# Antibody recognition of a DUF1869 domain-containing protein

The starting design was an antibody Fv directed at a DUF1869 domain-containing protein from Enterobacteriaceae.

Target sequence: MEHKNIGYELKIHSQDDLQGIVEHSLDLQGLCSYDIVNNLIHYLTKNSENVKNTVLTIINCSNGISIVRDYQCLNILKDKTFLIEEIKVIANIILGYEEAEETFLHD

Starting design: VH: QVQLVQSGSELKKPGASVKVSCKASGYNFKRFAIHWVRQAPGQGLEWMGWIYHYKSKTTYADDFKGRFVFSLDTSVSTAYLQISSLKAEDTAVYYCARNGNGIPGFGYWGQGTLVTVSS VL: DIVMTQSPLSLPVTPGEPASISCKSSQSLTYSGSPNSFLAWYLQKPGQSPQLLIYWASKRASGVPDRFSGSGSGTDFTLKISRVEAEDVGVYYCKQFFSGIAFGQGTKLEIK

Backbone model:
């Protein structure tokens, strides 16, 4: 079986941290796994400043389509429950179970 | 406003190379992949693949693995398509495209770049 | 690989009359339980880049007139124009984005 770009890539970054943190999973539910969520929280908690214009992006690697959500500041994502719920909202949009609301439309 | 502005038309001989640019403006370039779409004269649209800024992650459709190379320069918000060892059948309009905000369709397209390969 | 097949390939229409374009995929474009299919429609007017008309098989993109409607699920999809206008002339493409991306071969709509 040929291994092409498959699965889903999650990125959290800001204007001042171009690399951010990137996680990958073969399925969208895996982006909420214990290990991935802990890595995301560790990254977010390690940042000592309330960085503005934080961006959560999930891209479907099979088709190159990304769903992006902007946040006024990084601190809102440090809440583990909130972070998981945000990932699930984006996942449902990617899978076609939900439509994106206007709040997804900002750069 | 979101814009994708492509470089001008190219006339090349077989065996040469060409590099088409697609300059993005009006959004944060790092949020979306850039897709490339080919349209040969009088023919339909063919999806070529996509490139994303993180580690220059790239996917090529099967027919475009080889002589077709995508690249990015994030410092100038520009995607590139390079075609090496040009053949007459590479004659086409090449488009760049990006999905819309929160939607899975290509909401934004470049104006297209005609590459003509003739002997 | 998912193959998209459009019919008809050429569609002459009298202004004011309806038009209907079929698109069939070689595999289902719908996840189990999802209300939406991974299907989009585009119009390429003469001399222009393609423009998005419909996504999720039935959702109109911003600015698209409501005379355009999409329907279908699984493998069978339809784009309808309730009353064709002169500016609707061009080539219509369906596109799957379920696994990779693939376009149909196009349907040329002409005013007769």

All structures and binding outcomes here were computed, not measured. Residues are numbered sequentially along each chain.

The heavy chain lay across the target's strands, covering I59, I65 and V68 and the loop from C61 to N63, with salt bridges to target E9 and D70. The light chain met the end of a target helix at L95 and the loop beyond. Each variant was compared with the baseline, the best design up to that point.

## 1. Heavy-chain R31G and H35T

Heavy-chain R31 lay against target V55 and V68, hydrogen-bonded to S66 through its backbone and paired with D70. Heavy-chain H35 bonded to the backbone of target G64. Together, R31G and H35T severely compromised predicted affinity. No reliable pose emerged, perhaps because shortening both side chains removed too much support along the strand.

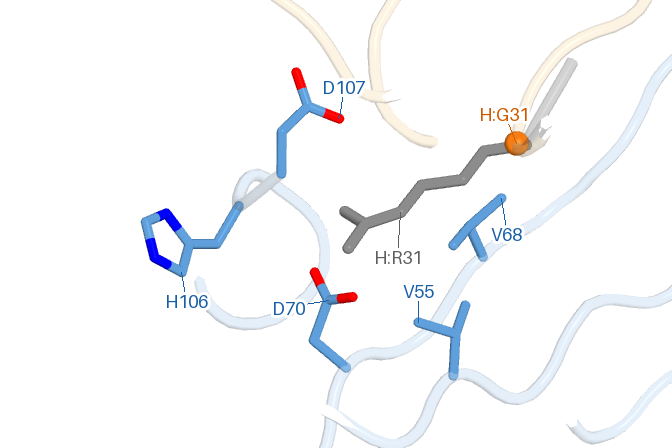
Heavy-chain R31G overlaid on the earlier pose near target V55, V68 and D70, with the old side chain gray, the new one orange and target residues blue. The close-ups each come from a single predicted structure, whose polar contacts are dashed; the discussion ignores those that don't recur across predictions.

## 2. Heavy-chain F32W and N101D

Heavy-chain F32 rested on target V68, while heavy-chain N101 only grazed target F104 and L105. The pair amounted to a major downgrade in predicted binding. The complex could not be modelled with confidence. A bulkier ring or a new negative charge near an acidic stretch of the target may have been responsible.

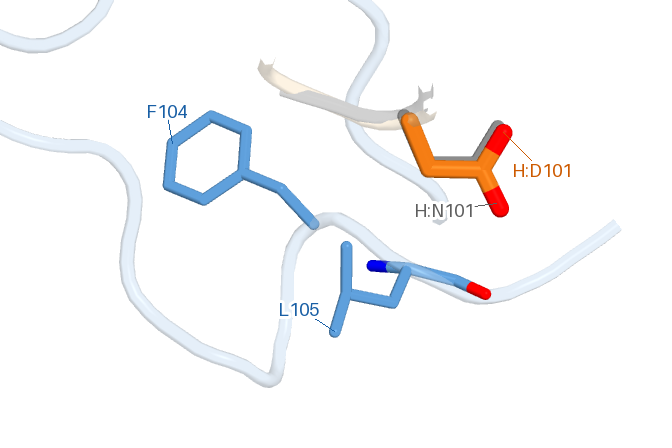
Heavy-chain N101D overlaid on the earlier pose near target F104 and L105.

## 3. Heavy-chain N28F and G102N

Heavy-chain N28 had no stable partner, and heavy-chain G102 merely brushed target I67, I93 and A100. Under N28F and G102N, predicted affinity went up, and both were carried into the new baseline.

The new phenylalanine lay against target Q15, and the asparagine met target I67 and hydrogen-bonded to the V68 backbone. Engaging these underused positions apparently outweighed the loss of light-chain hydrogen bonds to target G96 and Y97, though neither substitution could be credited alone.

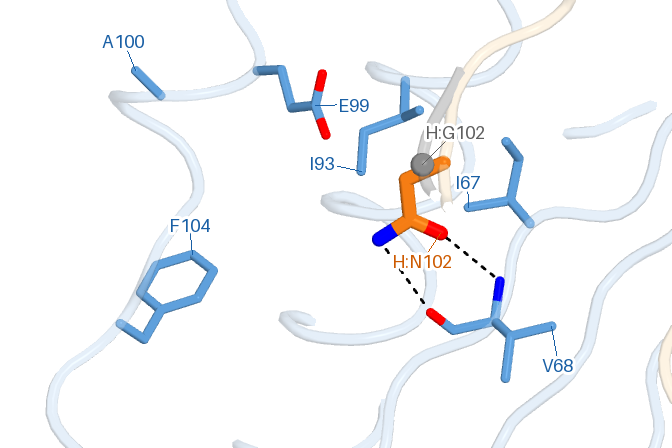
Heavy-chain G102N beside target I67, V68 and I93.

## 4. Heavy-chain R31W and Y54G

Heavy-chain R31 joined target V55, S66, V68 and D70, and heavy-chain Y54 covered target E9 and V22. Relative to the baseline, R31W with Y54G left the modelled association essentially unaltered and was not kept.

Tryptophan gave up the salt bridge but retained the other contacts and reached target F104. Glycine withdrew almost entirely, while heavy-chain K55 took over at target V22. New packing may have offset the losses.

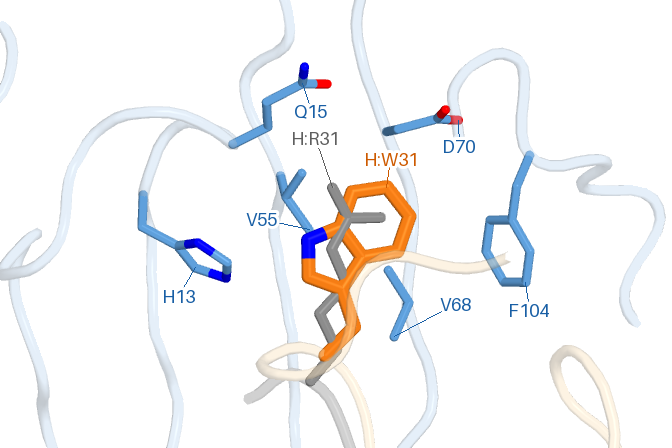
Heavy-chain R31W among target V55, V68, D70 and F104.

## 5. Heavy-chain Y52I and light-chain S34Y

Heavy-chain Y52 sat on target I59, and light-chain S34 skimmed target L95 and Y97. The computed binding call for Y52I with S34Y was a loss.

Isoleucine still reached target I59 and the new tyrosine lay against L95 and Y97, but heavy-chain H53 lost its hydrogen bonds to target K11 and D17. The ring at heavy-chain 52 may have helped position its neighbors.

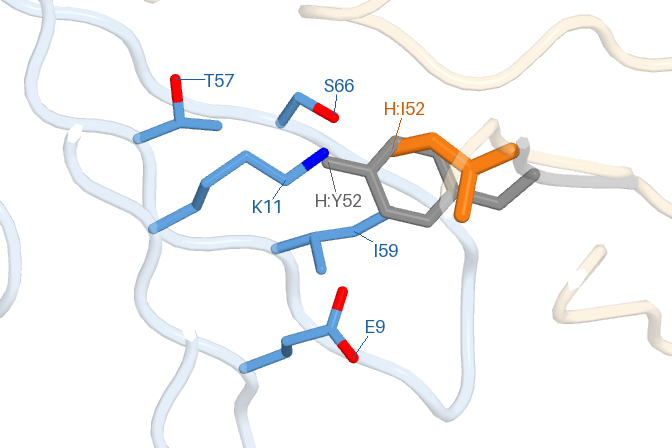
Heavy-chain Y52I near target T57, I59 and S66.

## 6. Heavy-chain R31K and Y52V

Heavy-chain R31 spanned target V55, V68 and D70, while heavy-chain Y52 covered target I59. The prediction for R31K with Y52V was a severe impairment. No dependable pose was found, although lysine preserved the charge. Losing the tyrosine ring was again a plausible cause, but a contribution from lysine could not be excluded.

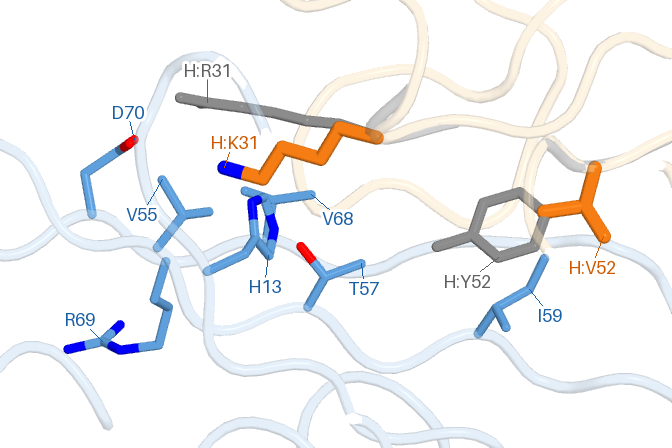
Heavy-chain R31K and Y52V overlaid on the earlier pose near target I59, V68 and D70.

## 7. Heavy-chain F32L and N99L

Heavy-chain F32 touched target V68, and heavy-chain N99 lay on target I65 while bonding to the S66 backbone. Introduced together, F32L and N99L roughly conserved predicted affinity, and the baseline stood.

Leucine at 32 made only glancing contact, and leucine at 99 kept target I65 without the hydrogen bond. New contacts from heavy-chain W47 and W50 to target N63 and C61, respectively, may have compensated.

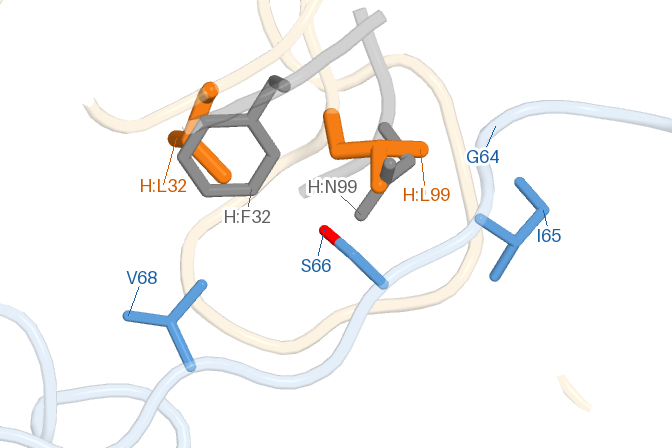
Heavy-chain N99L and F32L beside target I65, S66 and V68.

## 8. Heavy-chain T58G and light-chain W56R

The backbone of heavy-chain T58 bonded to target N5, and light-chain W56 covered target I94, L95 and G96. T58G with W56R was a downgrade in modelled binding.

Glycine lost the bond, and arginine exchanged the packing for a salt bridge to target E99. An exposed ion pair was probably a poor substitute for a broad ring on a nonpolar patch, though a looser heavy-chain backbone may also have mattered.

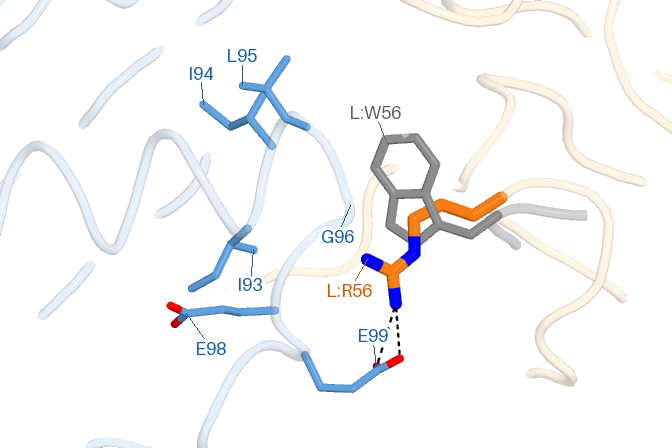
Light-chain W56R near target I94, L95, G96 and E99.

## 9. Heavy-chain Y52L and light-chain F38P

Heavy-chain Y52 rested on target I59, and light-chain F38 lay at the fringe of target I94 and L95. Under Y52L and F38P, expected affinity went down.

Leucine kept target I59 and proline made no lasting contact, while heavy-chain K30 and H53 both released target D17. Hydrophobicity alone again seemed insufficient at heavy-chain 52, although proline could also have distorted the light-chain loop.

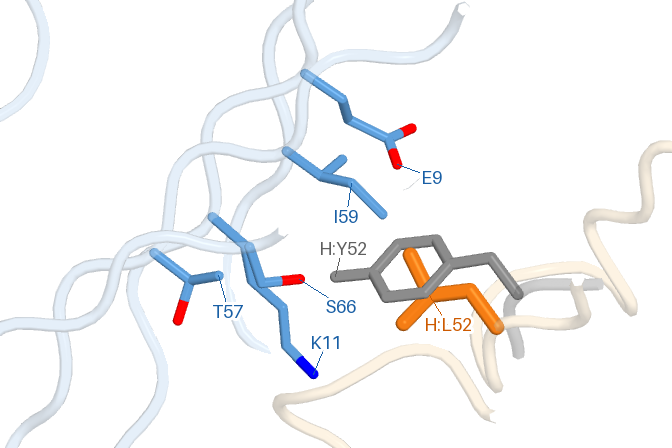
Heavy-chain Y52L near target K11, T57 and I59.

## 10. Heavy-chain R31I and H53Q

Heavy-chain R31 engaged target V55, S66, V68 and D70, and heavy-chain H53 hydrogen-bonded to target K11 and D17. R31I with H53Q made little difference to the predicted association and was not adopted.

Isoleucine retained the backbone bond to target S66 and leaned on H13, while glutamine bonded to target E9. As with R31W, the D70 salt bridge appeared dispensable when other contacts formed.

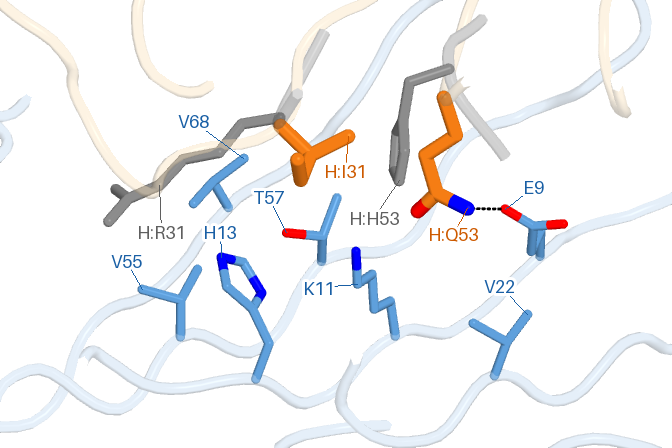
Heavy-chain R31I and H53Q among target E9, K11, H13 and V68.

## 11. Heavy-chain K57V and N102Y

Heavy-chain K57 touched target N5 and paired with E9, while heavy-chain N102 met target I67 and the V68 backbone. The computed call for K57V with N102Y was a large loss.

Valine could not form the salt bridge. Tyrosine lay against target V68, A100 and E102, leaving I67 and the hydrogen bond behind. Either the missing charge or the added bulk could have been costly.

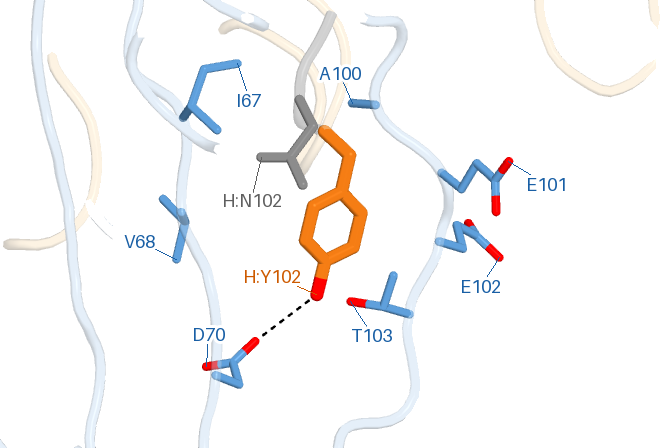
Heavy-chain N102Y near target I67, V68, A100 and E102.

## 12. Heavy-chain F28S and K57L

Heavy-chain F28 lay on target Q15, and heavy-chain K57 reached target N5 and E9. F28S with K57L was predicted to impair binding greatly.

Serine only brushed target D107, leucine turned to target H3, and the heavy chain lost contacts with target D17. Both variants lacking the lysine fared poorly, suggesting that its pairing with target E9 mattered, though neither isolated it.

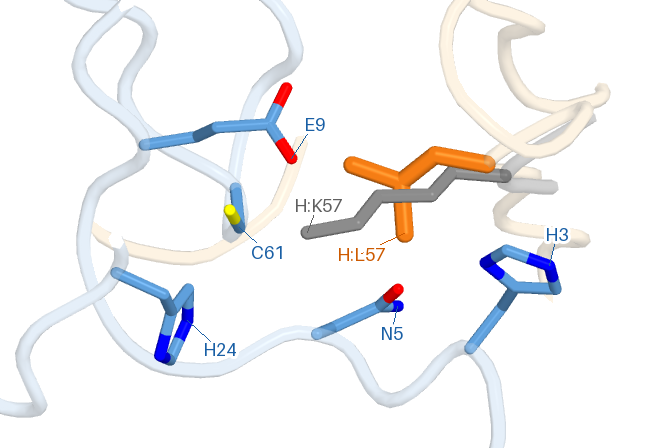
Heavy-chain K57L near target H3, N5 and E9.

## 13. Heavy-chain Y52R and light-chain N36D

Heavy-chain Y52 covered target I59, and light-chain N36 hydrogen-bonded to the backbone of target L95 and G96. Introducing Y52R and N36D sharply compromised predicted affinity.

No credible pose remained. Arginine would have put charge against a hydrophobic residue, and aspartate, unlike asparagine, cannot donate a side-chain hydrogen bond to a backbone carbonyl. Either mismatch might have sufficed.

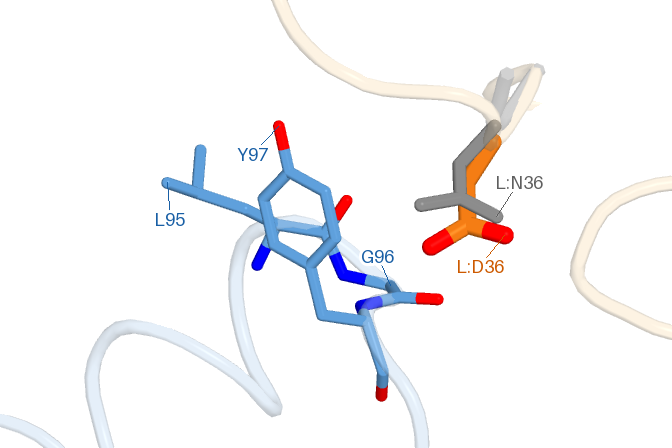
Light-chain N36D overlaid on the earlier pose near target L95, G96 and Y97.

## 14. Heavy-chain F32T and Y54W

Heavy-chain F32 contacted target V68, and heavy-chain Y54 contacted target E9 and V22. F32T with Y54W was about neutral for modelled binding, leaving the baseline in place.

Threonine scarcely reached target S66, while tryptophan spread over target K11 and V22. Heavy-chain 32 seemed to tolerate smaller residues, and heavy-chain 54 had now accommodated both glycine and tryptophan.

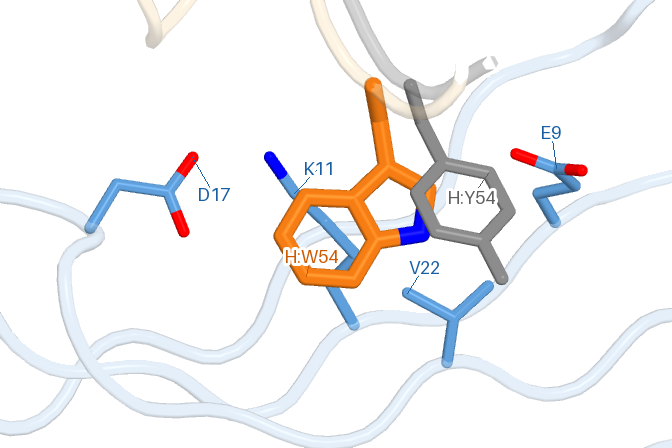
Heavy-chain Y54W beside target E9, K11 and V22.

## 15. Heavy-chain W50H and I103M

Heavy-chain W50 spanned target N5, I59, C61, N63 and G64, whereas heavy-chain I103 only skirted target I65 and I67. Under W50H and I103M, predicted affinity fell.

Histidine bonded to the backbone of target C61 and G64 but covered less surface, and methionine found no steady partner. Heavy-chain T58 and T59 also lost their bonds to target N5. The new polar contacts probably could not replace the broad indole ring.

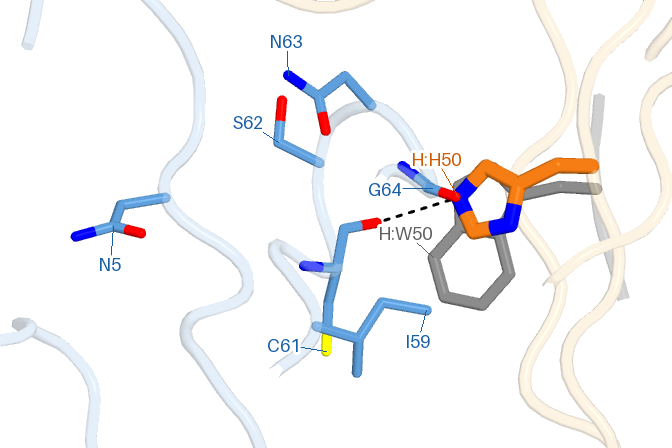
Heavy-chain W50H near target I59, C61, N63 and G64.

## 16. Heavy-chain P104M and light-chain S34Y

Heavy-chain P104 sat against target I65, and light-chain S34 lightly touched target L95 and Y97. Relative to the baseline, P104M with S34Y weakened the modelled association.

Methionine reached target I65, I67 and I94, and tyrosine lay on target L95 and Y97, so the contacts did not explain the decline. Proline's rigidity may have been useful, or the tyrosine, present in both losing variants that changed this position, may have fitted poorly.

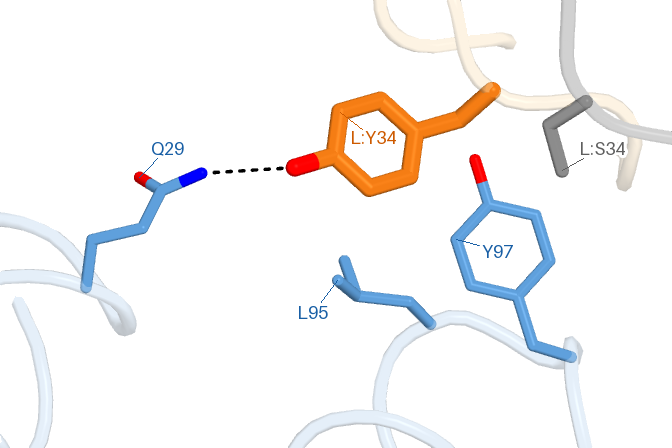
Light-chain S34Y beside target L95 and Y97.

## 17. Heavy-chain R31V and N102W

Heavy-chain R31 met target V55, S66, V68 and D70, while heavy-chain N102 engaged target I67 and the V68 backbone. The predicted call for R31V with N102W was a loss.

Valine touched target T57 and V68 and kept the S66 bond. Tryptophan still bonded to target V68 but left I67 for R69, A100 and T103. Heavy-chain contacts with target K11, Q15 and D17 disappeared, suggesting that a large ring at 102 may have shifted the fit.

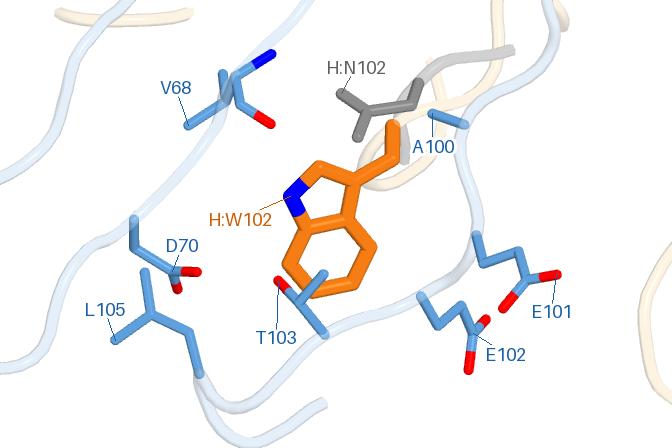
Heavy-chain N102W near target V68, A100 and T103.

## 18. Heavy-chain K30N and light-chain N36T

Heavy-chain K30 lay against target D17, and light-chain N36 bonded to the backbone of target L95 and G96. K30N with N36T was a predicted improvement, and both substitutions were kept.

Asparagine added a hydrogen bond to target D17. Threonine retained the bond to target L95 and the packing on G96, but lost the G96 bond. Short, neutral hydrogen-bond donors apparently suited these sites, though their separate contributions were unresolved.

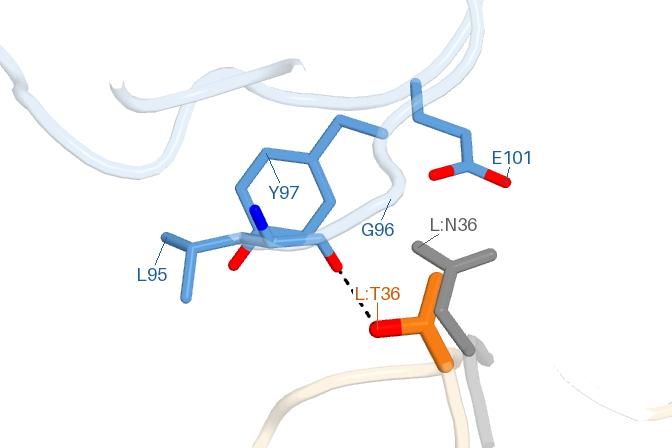
Light-chain N36T beside target L95, G96 and Y97.

## The final design and the target's preferences

The best design combined heavy-chain N28F, K30N and G102N with light-chain N36T. Its interface was modelled confidently, and its predicted binding was far better than that of the starting design.

Final design: VH: QVQLVQSGSELKKPGASVKVSCKASGYFFNRFAIHWVRQAPGQGLEWMGWIYHYKSKTTYADDFKGRFVFSLDTSVSTAYLQISSLKAEDTAVYYCARNGNNIPGFGYWGQGTLVTVSS VL: DIVMTQSPLSLPVTPGEPASISCKSSQSLTYSGSPTSFLAWYLQKPGQSPQLLIYWASKRASGVPDRFSGSGSGTDFTLKISRVEAEDVGVYYCKQFFSGIAFGQGTKLEIK

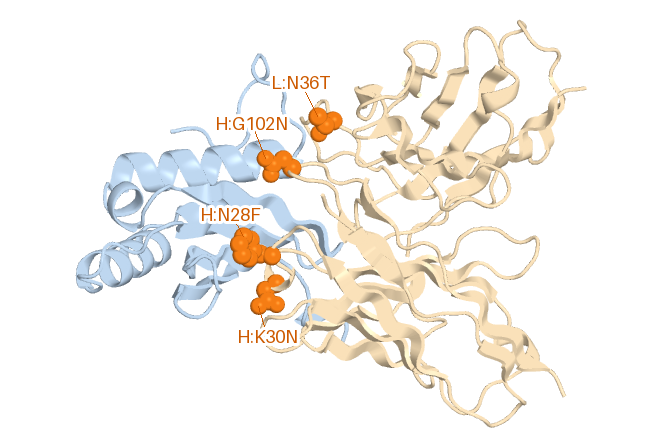
The final complex, with the target pale blue, the binder pale orange and side chains that differ from the start as orange spheres.

Because substitutions came in pairs, preferences at single positions remain inferences. The predictions favored aromatic cover at heavy-chain W50 over the target's C61–G64 segment, heavy-chain Y52 over target I59, and light-chain W56 over target I94–G96. They also favored a positive charge at heavy-chain 57 opposite target E9, and retention of heavy-chain H35 and P104 against target G64 and I65.

Around this core, they favored phenylalanine at heavy-chain 28 against target Q15, and compact, neutral polar residues at heavy-chain 30, heavy-chain 102 and light-chain 36, facing target D17, I67 and L95, respectively. Heavy-chain 31, 32, 53, 54 and 99 accepted some replacements without predicted gain.

The predictions disfavored variants with aliphatic or charged residues at heavy-chain 52, aliphatic residues at heavy-chain 57, large rings at heavy-chain 102 or light-chain 34, or a negative charge at light-chain 36. Added contact alone was a poor guide to predicted binding.